Side-chain changes in a nanobody designed against a Flavobacteriales DUF4286 family protein

The target is a DUF4286 family protein from Flavobacteriales: MAILSITFHTEEHKINDWNSFLEEELLEIIKNFSRKYIISEVESEMLSEGKNTNVLLFFDNQSDRIYFLENELPHISNKIFDKFSESVLIFNTFLNKIESNI

The starting nanobody, numbered sequentially along its chain, is: QVQLVESGGGPVEAGGSLRLSCAASGRTYGIFALAWFRQAPGKEREFLSVLWWHIDRTSIADSVKGRFTMSRDPAKITVYLQMNGLKPEDTAVYYCAAIRNLFSFKGSIPELYDDWGQGTQVTVSS

Folding the sequences together gives this model.
């Protein structure tokens, strides 16, 4: 199982607008990929300002994950830039499952 | 890793034109952006232009707007820098760079770029 971890870092002054975008637009976009996902608010004492939202997307293989990274994520990134300019940053990381009980 | 290879540099007379190319090879999936920077002797690295690959969007530095144009070959992972009206102050080593890890539209920040080419020398004579 291949996993894509996407973290959206939102500047403090845009958190309310981000929460609306997440609920009204981003969730629907993610649901339309027909993939298993987990969306979480990141809880961290190291974060002094702003908010981190994490999305884990689950793929059957590494090729499908690469396809998403190249063909879907850049368009999502562009949509976020159009609404938030540089107030939302996007980090992504490849994770490969070792073990889980869920 | 991605290997970036610049070409098309060389000597040119003032007022002339050059077209630089940057070809990406190796692990080329996940390239978010490709950019051109330059560095003249004794100066800091200067941002020139960036292209966000999969959305075919570009930005260009004010200092070269109107003279330099960035483009891509959609059939392969290759970007170009068309340089017109060259001046002696354009003399520098020109670098190609790629973003793969942090998807950011702050294209002028060199620290965001994961991979760099070895550069190609452009020398503009009066």
């Amino acid at each position: 199982m291949a996993i894509l971890s996407i973290t959206f870092h939102t500047e403090e002054h845009k958190i309310n607008d981000w929460n609306s975008f997440l609920e009204e637009e981003l969730l629907e976009i993610i649901k339309n990929f027909s993939r298993k996902y987990i969306i979480s608010e990141v809880e961290s004492e190291m974060l002094s300002e702003g908010k981190n939202t994490n999305v884990l997307l689950f793929f059957d293989n590494q090729s499908d994950r690469i396809y998403f990274l190249e063909n879907e994520l850049p368009h999502i990134s562009n949509k976020i830039f159009d609404k938030f300019s540089e107030s939302v940053l996007i980090f992504n990381t490849f994770l490969n499952k070792i073990e889980s009980n869920i | 890793q991605v290997q970036l290879v610049e070409s098309g540099g060389g000597p040119v007379e003032a007022g002339g034109s050059l077209r630089l190319s940057c070809a990406a090879s190796g692990r080329t999936y996940g390239i978010f952006a490709l950019a051109w920077f330059r560095q003249a002797p004794g100066k800091e690295r200067e941002f020139l232009s960036v292209l966000w690959w999969h959305i075919d969007r570009t930005s260009i530095a004010d200092s070269v707007k109107g003279r330099f144009t960035m483009s891509r070959d959609p059939a392969k992972i290759t970007v170009y820098l068309q340089m017109n009206g060259l001046k002696p102050e354009d003399t520098a080593v020109y670098y190609c760079a790629a973003i793969r890890n942090l998807f950011s539209f702050k294209g002028s920040i060199p620290e965001l770029y994961d991979d760099w080419g070895q550069g190609t020398q452009v020398t503009v004579s009066s």

All structures and outcomes described here come from prediction, and no affinity has been measured.

Round 1 makes the changes Y29G and F103Y in the starting design, the initial reference, and computed binding goes down. In the reference, CDR1 Tyr29 rests on target Ile66 and Phe94. CDR3 Phe103 lies against target Leu69, Leu73 and Ile90 and forms a backbone-to-backbone hydrogen bond with Ile90. The variant cannot be placed reliably, so either the lost ring or the hydroxyl added at a nonpolar site could be responsible.

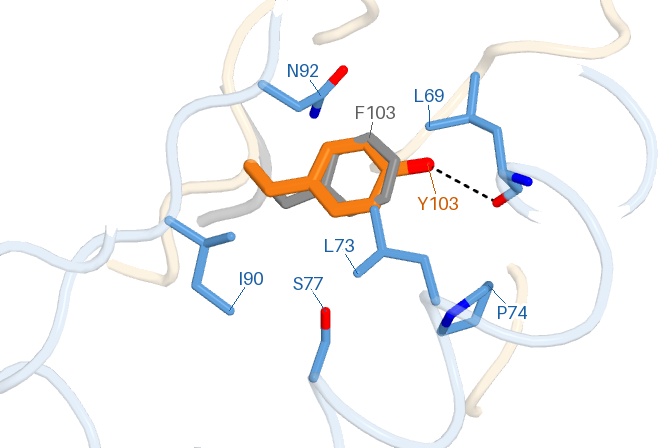
F103Y near target Leu69, Leu73 and Ile90, with the old side chain in gray, the new one in orange and target residues in blue. Here and below, any dashes link polar atoms that lie close in one sampled model; the description keeps to bonds found in a majority of the models.

In round 2, F32K and K106R are expected to reduce affinity. Binder Phe32 only grazes target Ser77, while Lys106 leans on target Glu86. The pair puts a charge in place of an aromatic ring and broadens an existing cation, but the resulting model is too uncertain to show which matters.

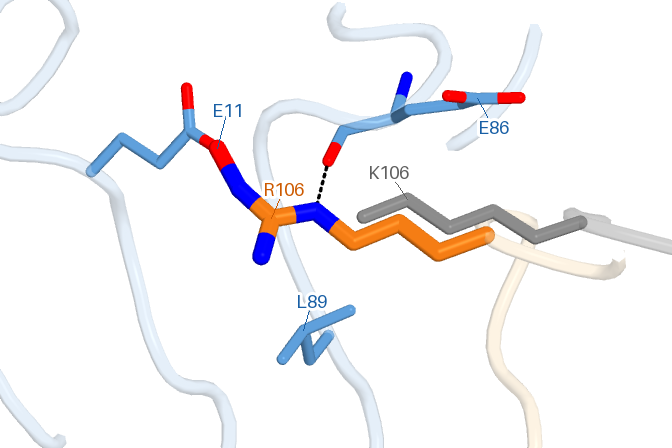
K106R with target Glu11, Glu86 and Leu89.

Round 3 combines Y29L and G30K, which lower computed binding. The binder gives up the ring that covers target Ile66 and Phe94, along with the glycine whose backbone hydrogen-bonds to target Glu70. Although lysine could in principle pair with that glutamate, no dependable binding arrangement emerges.

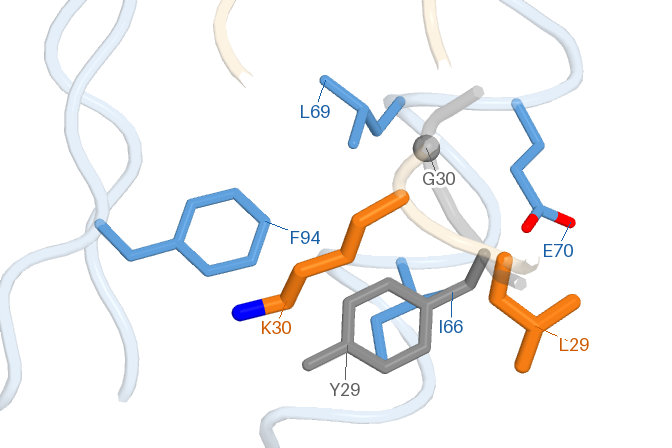
Y29L and G30K beside target Ile66, Leu69, Glu70 and Phe94.

With F32W and F105M in round 4, computed binding goes up sharply. Where Phe32 merely brushed target Ser77, Trp32 spreads over Pro74, Ser77 and Phe81 on the target's helical face. Binder residue 105, formerly against both Ser77 and Phe81, keeps only Phe81 as methionine. The larger indole and the flexible methionine plausibly share this surface better than two phenyl rings, although their contributions are not separated.

The interface also shifts elsewhere. Binder Tyr29 reaches target Glu70, and binder Asn101 gains packing on target Phe91 and a backbone hydrogen bond with Asn92. In CDR2, Ile55 leaves target Pro74, and Arg57 lets go of Asn78 and Phe81. Both changes enter the reference.

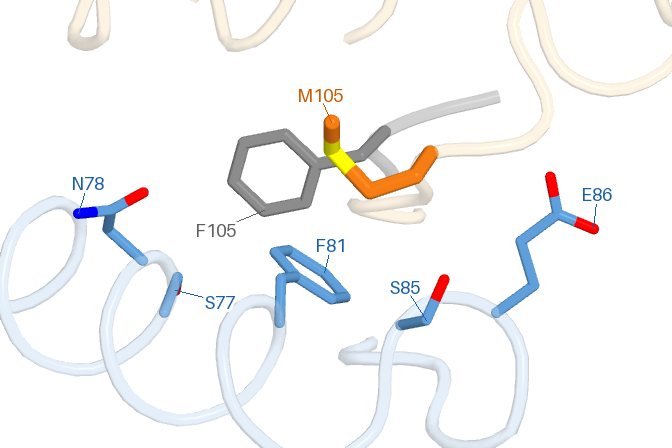
F105M among target Ser77, Phe81, Ser85 and Glu86.

Round 5 introduces G30L alone, and a large reduction in affinity is expected. The backbone hydrogen bond from binder Gly30 to target Glu70 disappears, and leucine finds no lasting contact. Binder Trp32 moves from target Ser77 and Phe81 to Asn92, and Asn101 loses target Phe91, although Arg57 regains its bond to target Asn78. This rearrangement suggests that CDR1 needs the compactness or backbone freedom of glycine.

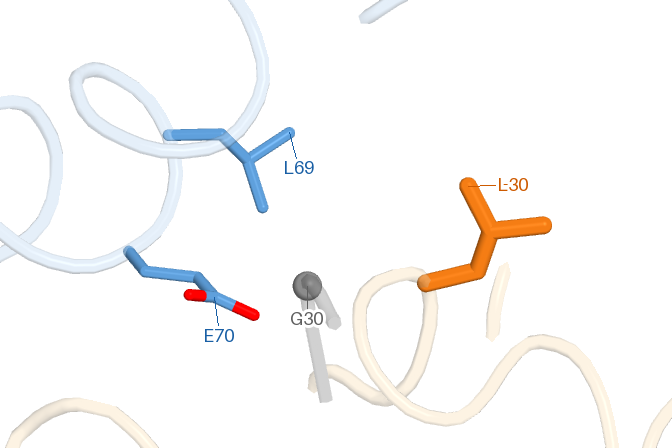
G30L next to target Leu69 and Glu70.

Round 6 pairs I31E with F103Y, and computed binding falls steeply. Binder Ile31 lies at the fringe of target Glu70, so a glutamate there may be repelled. Tyr103 again adds a hydroxyl to a ring with nonpolar neighbours, now target Leu73, Phe81 and Ile90. Both explanations remain tentative because the variant has no trustworthy placement.

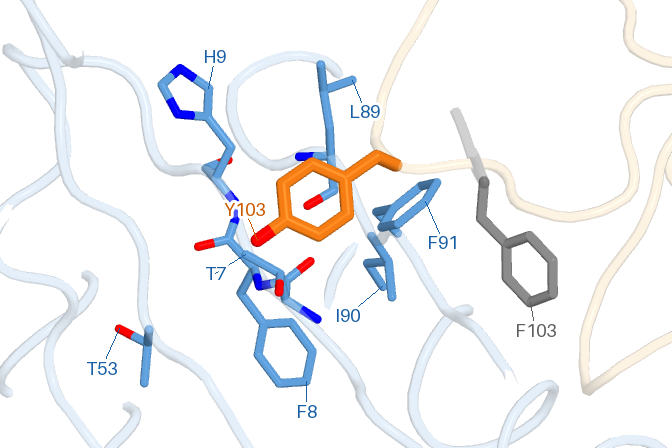
F103Y, with the variant overlaid on the reference pose, and target Phe8, Leu89, Ile90 and Phe91.

The three changes of round 7, Y29W, N101H and F103W, are expected to enhance affinity. Binder Trp29 covers the same target residues as the tyrosine did: Ile66, Leu69, Glu70 and Phe94. His101 likewise preserves the packing on target Phe91 and the backbone bonds to Asn92. The visible difference is at binder Trp103, which adds target Leu69, Pro74 and Ser77 to the existing contacts with Leu73, Phe81 and Ile90. Wider burial may help, but the gain belongs to the three together, and all are carried forward.

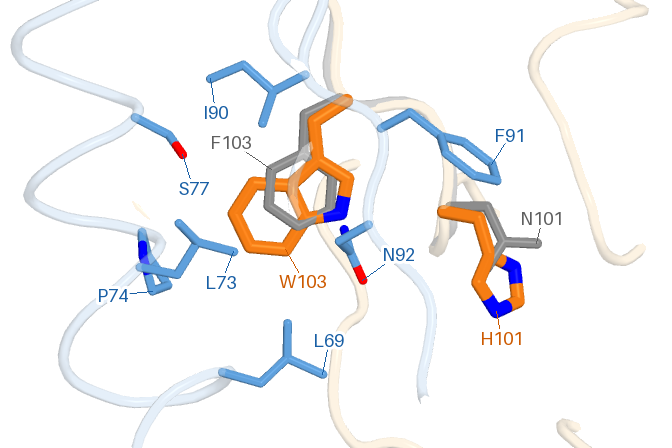
F103W and N101H with target Leu73, Pro74, Ile90, Phe91 and Asn92.

Round 8 makes the single change L112F, and computed binding goes up. Leu112 in CDR3 has no consistent partner, whereas phenylalanine reaches Leu89 on the target strand. A backbone hydrogen bond also appears between binder Arg100 and target Asn92. The longer nonpolar side chain probably helps seat the loop along the strand. Phe112 joins the reference.

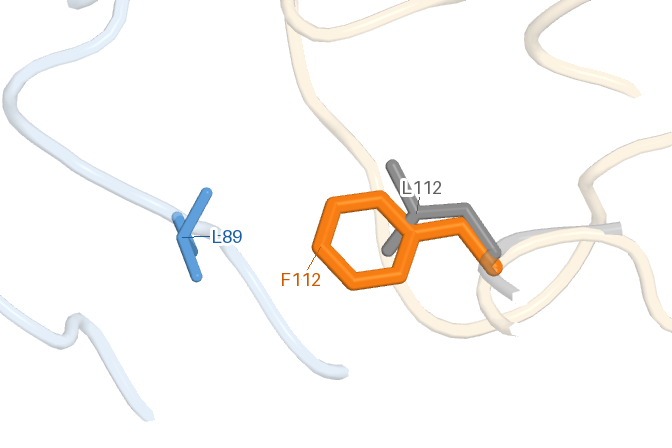
L112F and target Leu89.

In round 9, W29G and W103F together are expected to enhance affinity. Removing binder Trp29 sacrifices packing on target Ile66 and Phe94, leaving only a slight touch on Glu70, and Gly30 loses its hydrogen bond to Glu70. Binder Phe103 gives up target Leu69 and Pro74 but retains Leu73, Ser77, Phe81 and Ile90, including the backbone bond. Meanwhile, binder Trp32 gains target Asn78, and Met105 gains target Glu86.

So much lost contact does not readily explain an improvement, though smaller side chains may let the remaining interface settle. This variant becomes the reference. Its tolerance of Gly29 also casts suspicion on Tyr103 in round 1, albeit in a different background.

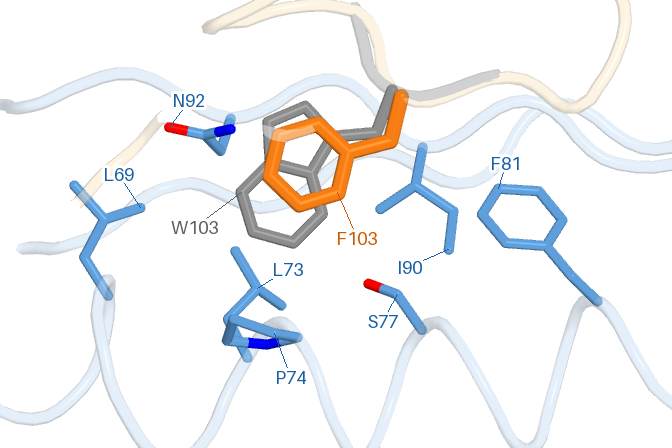
W103F among target Leu69, Leu73, Pro74, Ser77, Phe81 and Ile90.

Round 10 brings L102I and S104Y, with a large drop in computed binding. In the reference, binder Leu102 rests on target Phe91, and Ser104 just skirts target Phe81 and Leu89. Branching near the backbone or a bulky ring could disturb the segment around binder Phe103, but the model is too unreliable to confirm either.

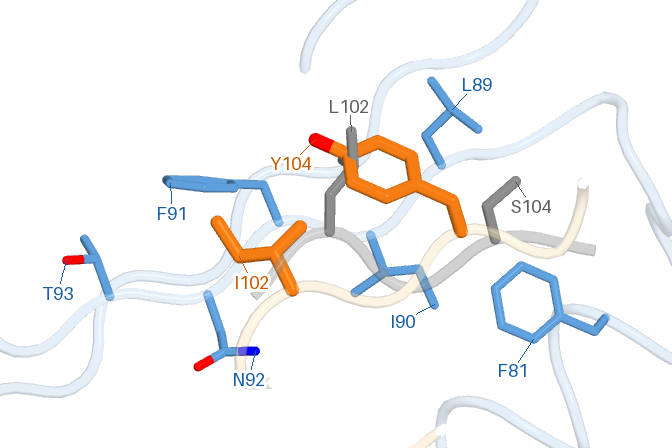
L102I and S104Y overlaid on the reference pose, with target Phe81, Leu89, Ile90 and Phe91.

R100T and M105N, in round 11, are expected to reduce affinity greatly. Binder Arg100 contributes a backbone bond to target Asn92, while Met105 extends across target Phe81, Ser85 and Glu86. A short, polar asparagine is unlikely to cover Phe81 as well, and threonine may alter the path of the loop. The variant's position on the target is unresolved.

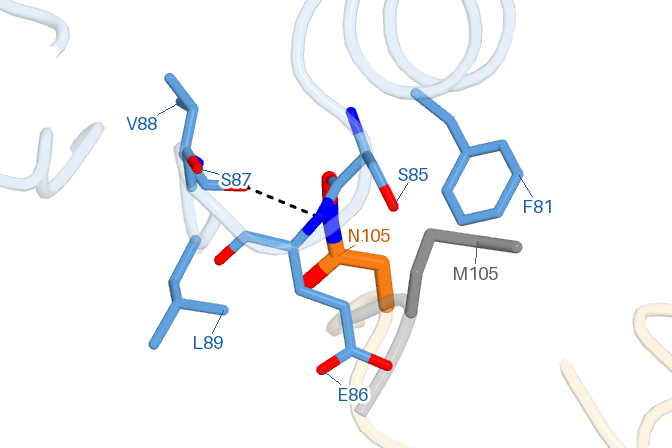
M105N near target Phe81, Ser85 and Glu86.

Round 12 changes only one residue, S104D, and computed binding goes down sharply. No convincing complex is obtained, even though binder Ser104 makes only marginal contact with target Phe81 and Leu89. A carboxylate would be costly to bury beside these nonpolar groups. Taken with Tyr104, the result suggests a confined site suited to a small, neutral residue.

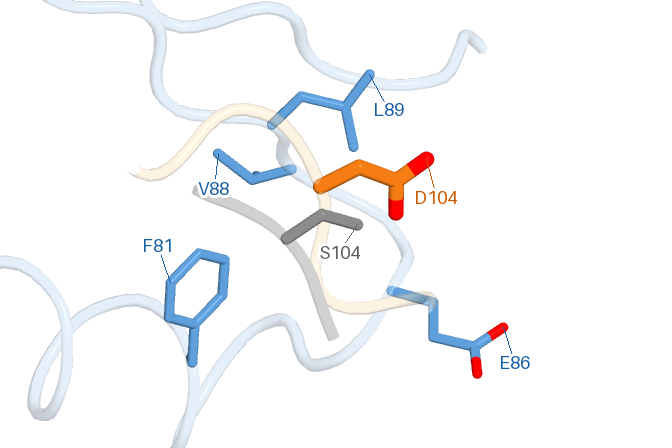
S104D overlaid on the reference pose, with target Phe81, Glu86, Val88 and Leu89.

In round 13, G29S and G30S bring a large expected loss of affinity. Binder Ser29 now packs against target Glu70 and hydrogen-bonds to it, while Ser30 only skims Leu69 and Glu70. However, the backbone bond from binder Arg100 to target Asn92 is lost. A new hydrogen bond thus does not guarantee a better prediction. As with Leu30 and Lys30, giving up glycine at position 30 may restrict the loop, though Ser29 could share the blame.

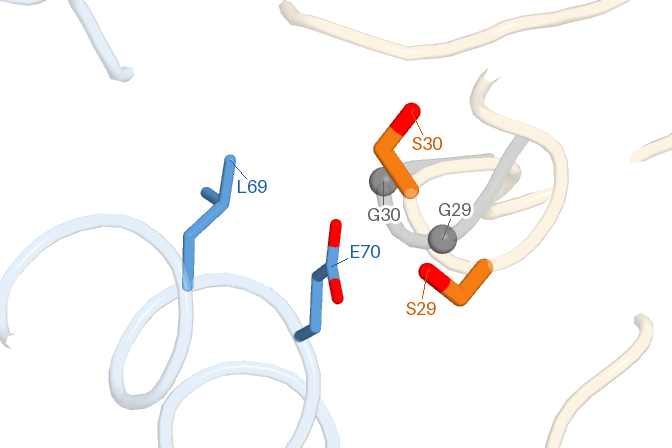
G29S and G30S beside target Leu69 and Glu70.

Round 14 applies R100K and L102M, and computed binding declines severely. The changes preserve charge and nonpolar character, respectively, yet the model no longer reliably shows the binder's backbone bond to target Asn92 or its packing on target Phe91. Side-chain shape may matter along this strand, but neither position is tested alone.

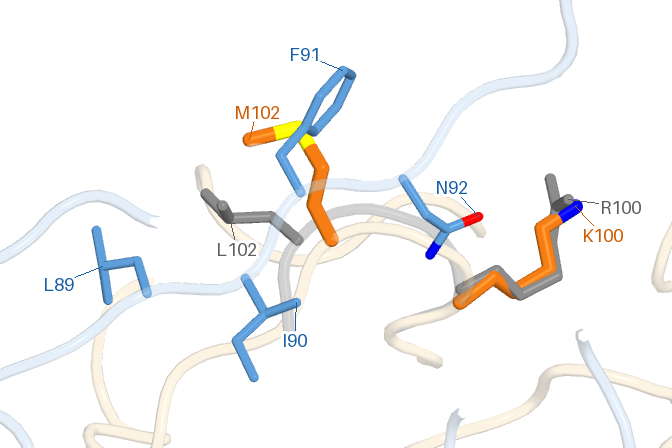
R100K and L102M overlaid on the reference pose, with target Leu89, Ile90, Phe91 and Asn92.

F112V, the change in round 15, is expected to reduce affinity substantially. Binder Phe112 reaches target Leu89, whereas valine, like the original leucine, holds no steady contact. Hydrophobicity alone therefore seems insufficient here, and the reach or flat face of the ring probably matters.

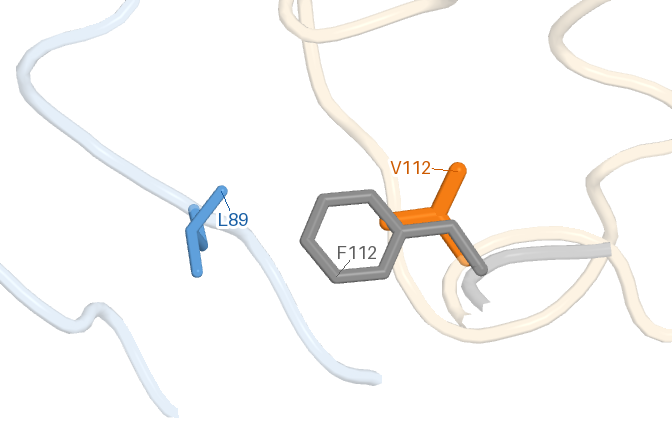
F112V and target Leu89.

Round 16 combines W32F, S104R and M105R, and computed binding goes far down. The changes shrink the binder ring that spans target Ser77, Asn78 and Phe81, and put long cations at positions 104 and 105, both beside Phe81. Nearby target Glu86 might seem to invite arginine, but no credible complex forms. Poorer coverage of Phe81 is one possible cause.

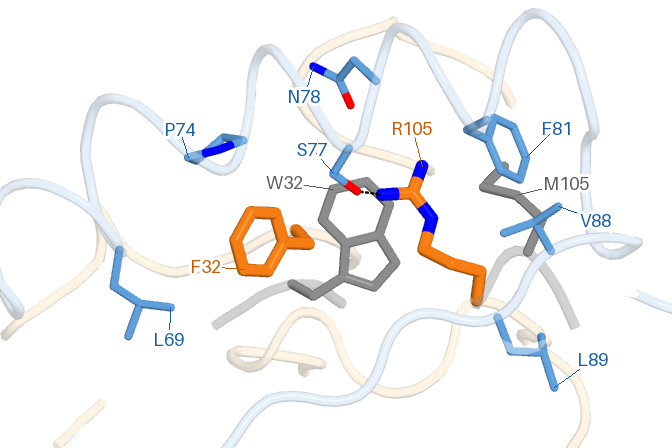
M105R and W32F with target Ser77, Asn78, Phe81 and Leu89.

For round 17, R27W and H54I are expected to cause a major reduction in affinity. Binder Arg27 lightly touches target Ile66 and Glu70, and His54 in CDR2 sits on target Pro74. Both replacements are more hydrophobic, and isoleucine lacks a ring to lay against the proline. With the variant's placement uncertain, these modest contacts do not account for the size of the loss.

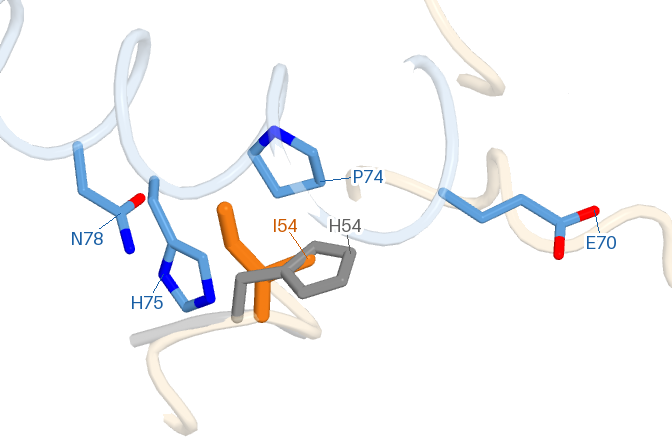
H54I overlaid on the reference pose, with target Glu70, Pro74, His75 and Asn78.

Round 18 introduces W32L and H101Y, and computed binding drops heavily. Leucine offers less surface than binder Trp32 presents to target Ser77, Asn78 and Phe81. Tyrosine might crowd the site where binder His101 meets target Phe91 and bonds through its backbone to Asn92. The model gives no firm arrangement from which to judge either idea.

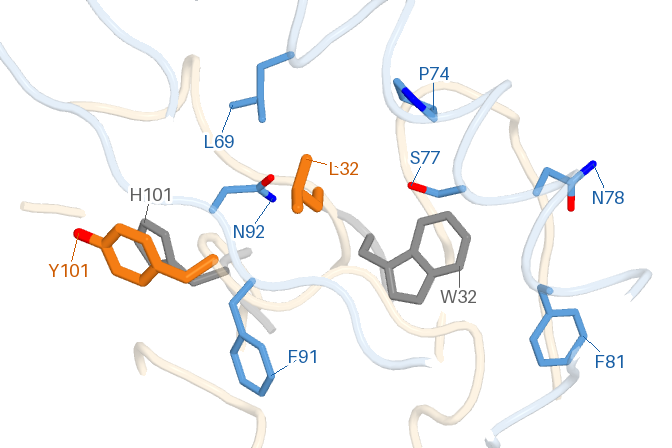
H101Y and W32L with target Ser77, Asn78, Phe81, Phe91 and Asn92.

The best design overall is the reference established in round 9. It differs from the start by Y29G, F32W, N101H, F105M and L112F, and has a confidently modelled interface with much higher computed binding.

Its sequence is: QVQLVESGGGPVEAGGSLRLSCAASGRTGGIWALAWFRQAPGKEREFLSVLWWHIDRTSIADSVKGRFTMSRDPAKITVYLQMNGLKPEDTAVYYCAAIRHLFSMKGSIPEFYDDWGQGTQVTVSS

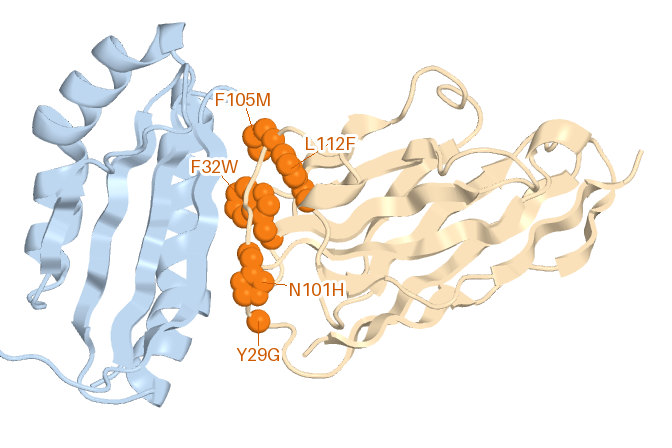
The final complex, with the target in pale blue, the binder in pale orange and side chains that differ from the start as orange spheres.

The predictions favor a binder that holds both the target's helical face and its strand from Leu89 to Asn92. Binder Phe103 links the two, touching Leu73, Ser77, Phe81 and Ile90, and tryptophan is also accommodated at that position. Along the strand, the favored binder has backbone bonds from Arg100 and His101 to Asn92 and from Phe103 to Ile90, with His101 and Leu102 against Phe91 and a phenylalanine at 112 to reach Leu89. On the helical face, the models prefer a broad ring at binder position 32 together with a flexible, nonpolar methionine at 105, both meeting target Phe81. Binder His54 and Ile55 add contacts with target Pro74 and Asn78, and Lys106 forms a salt bridge with target Glu11 while resting on Glu86.

The predictions also favor glycine at binder position 30 and a small, neutral residue at 104, and they do not require a ring at 29. The clearest changes to avoid, each tested alone, are leucine at 30, aspartate at 104 and valine at 112. Tyrosine at 103, smaller residues at 32 and polar or charged residues at 105 also look unfavorable, although that evidence comes only from combined changes.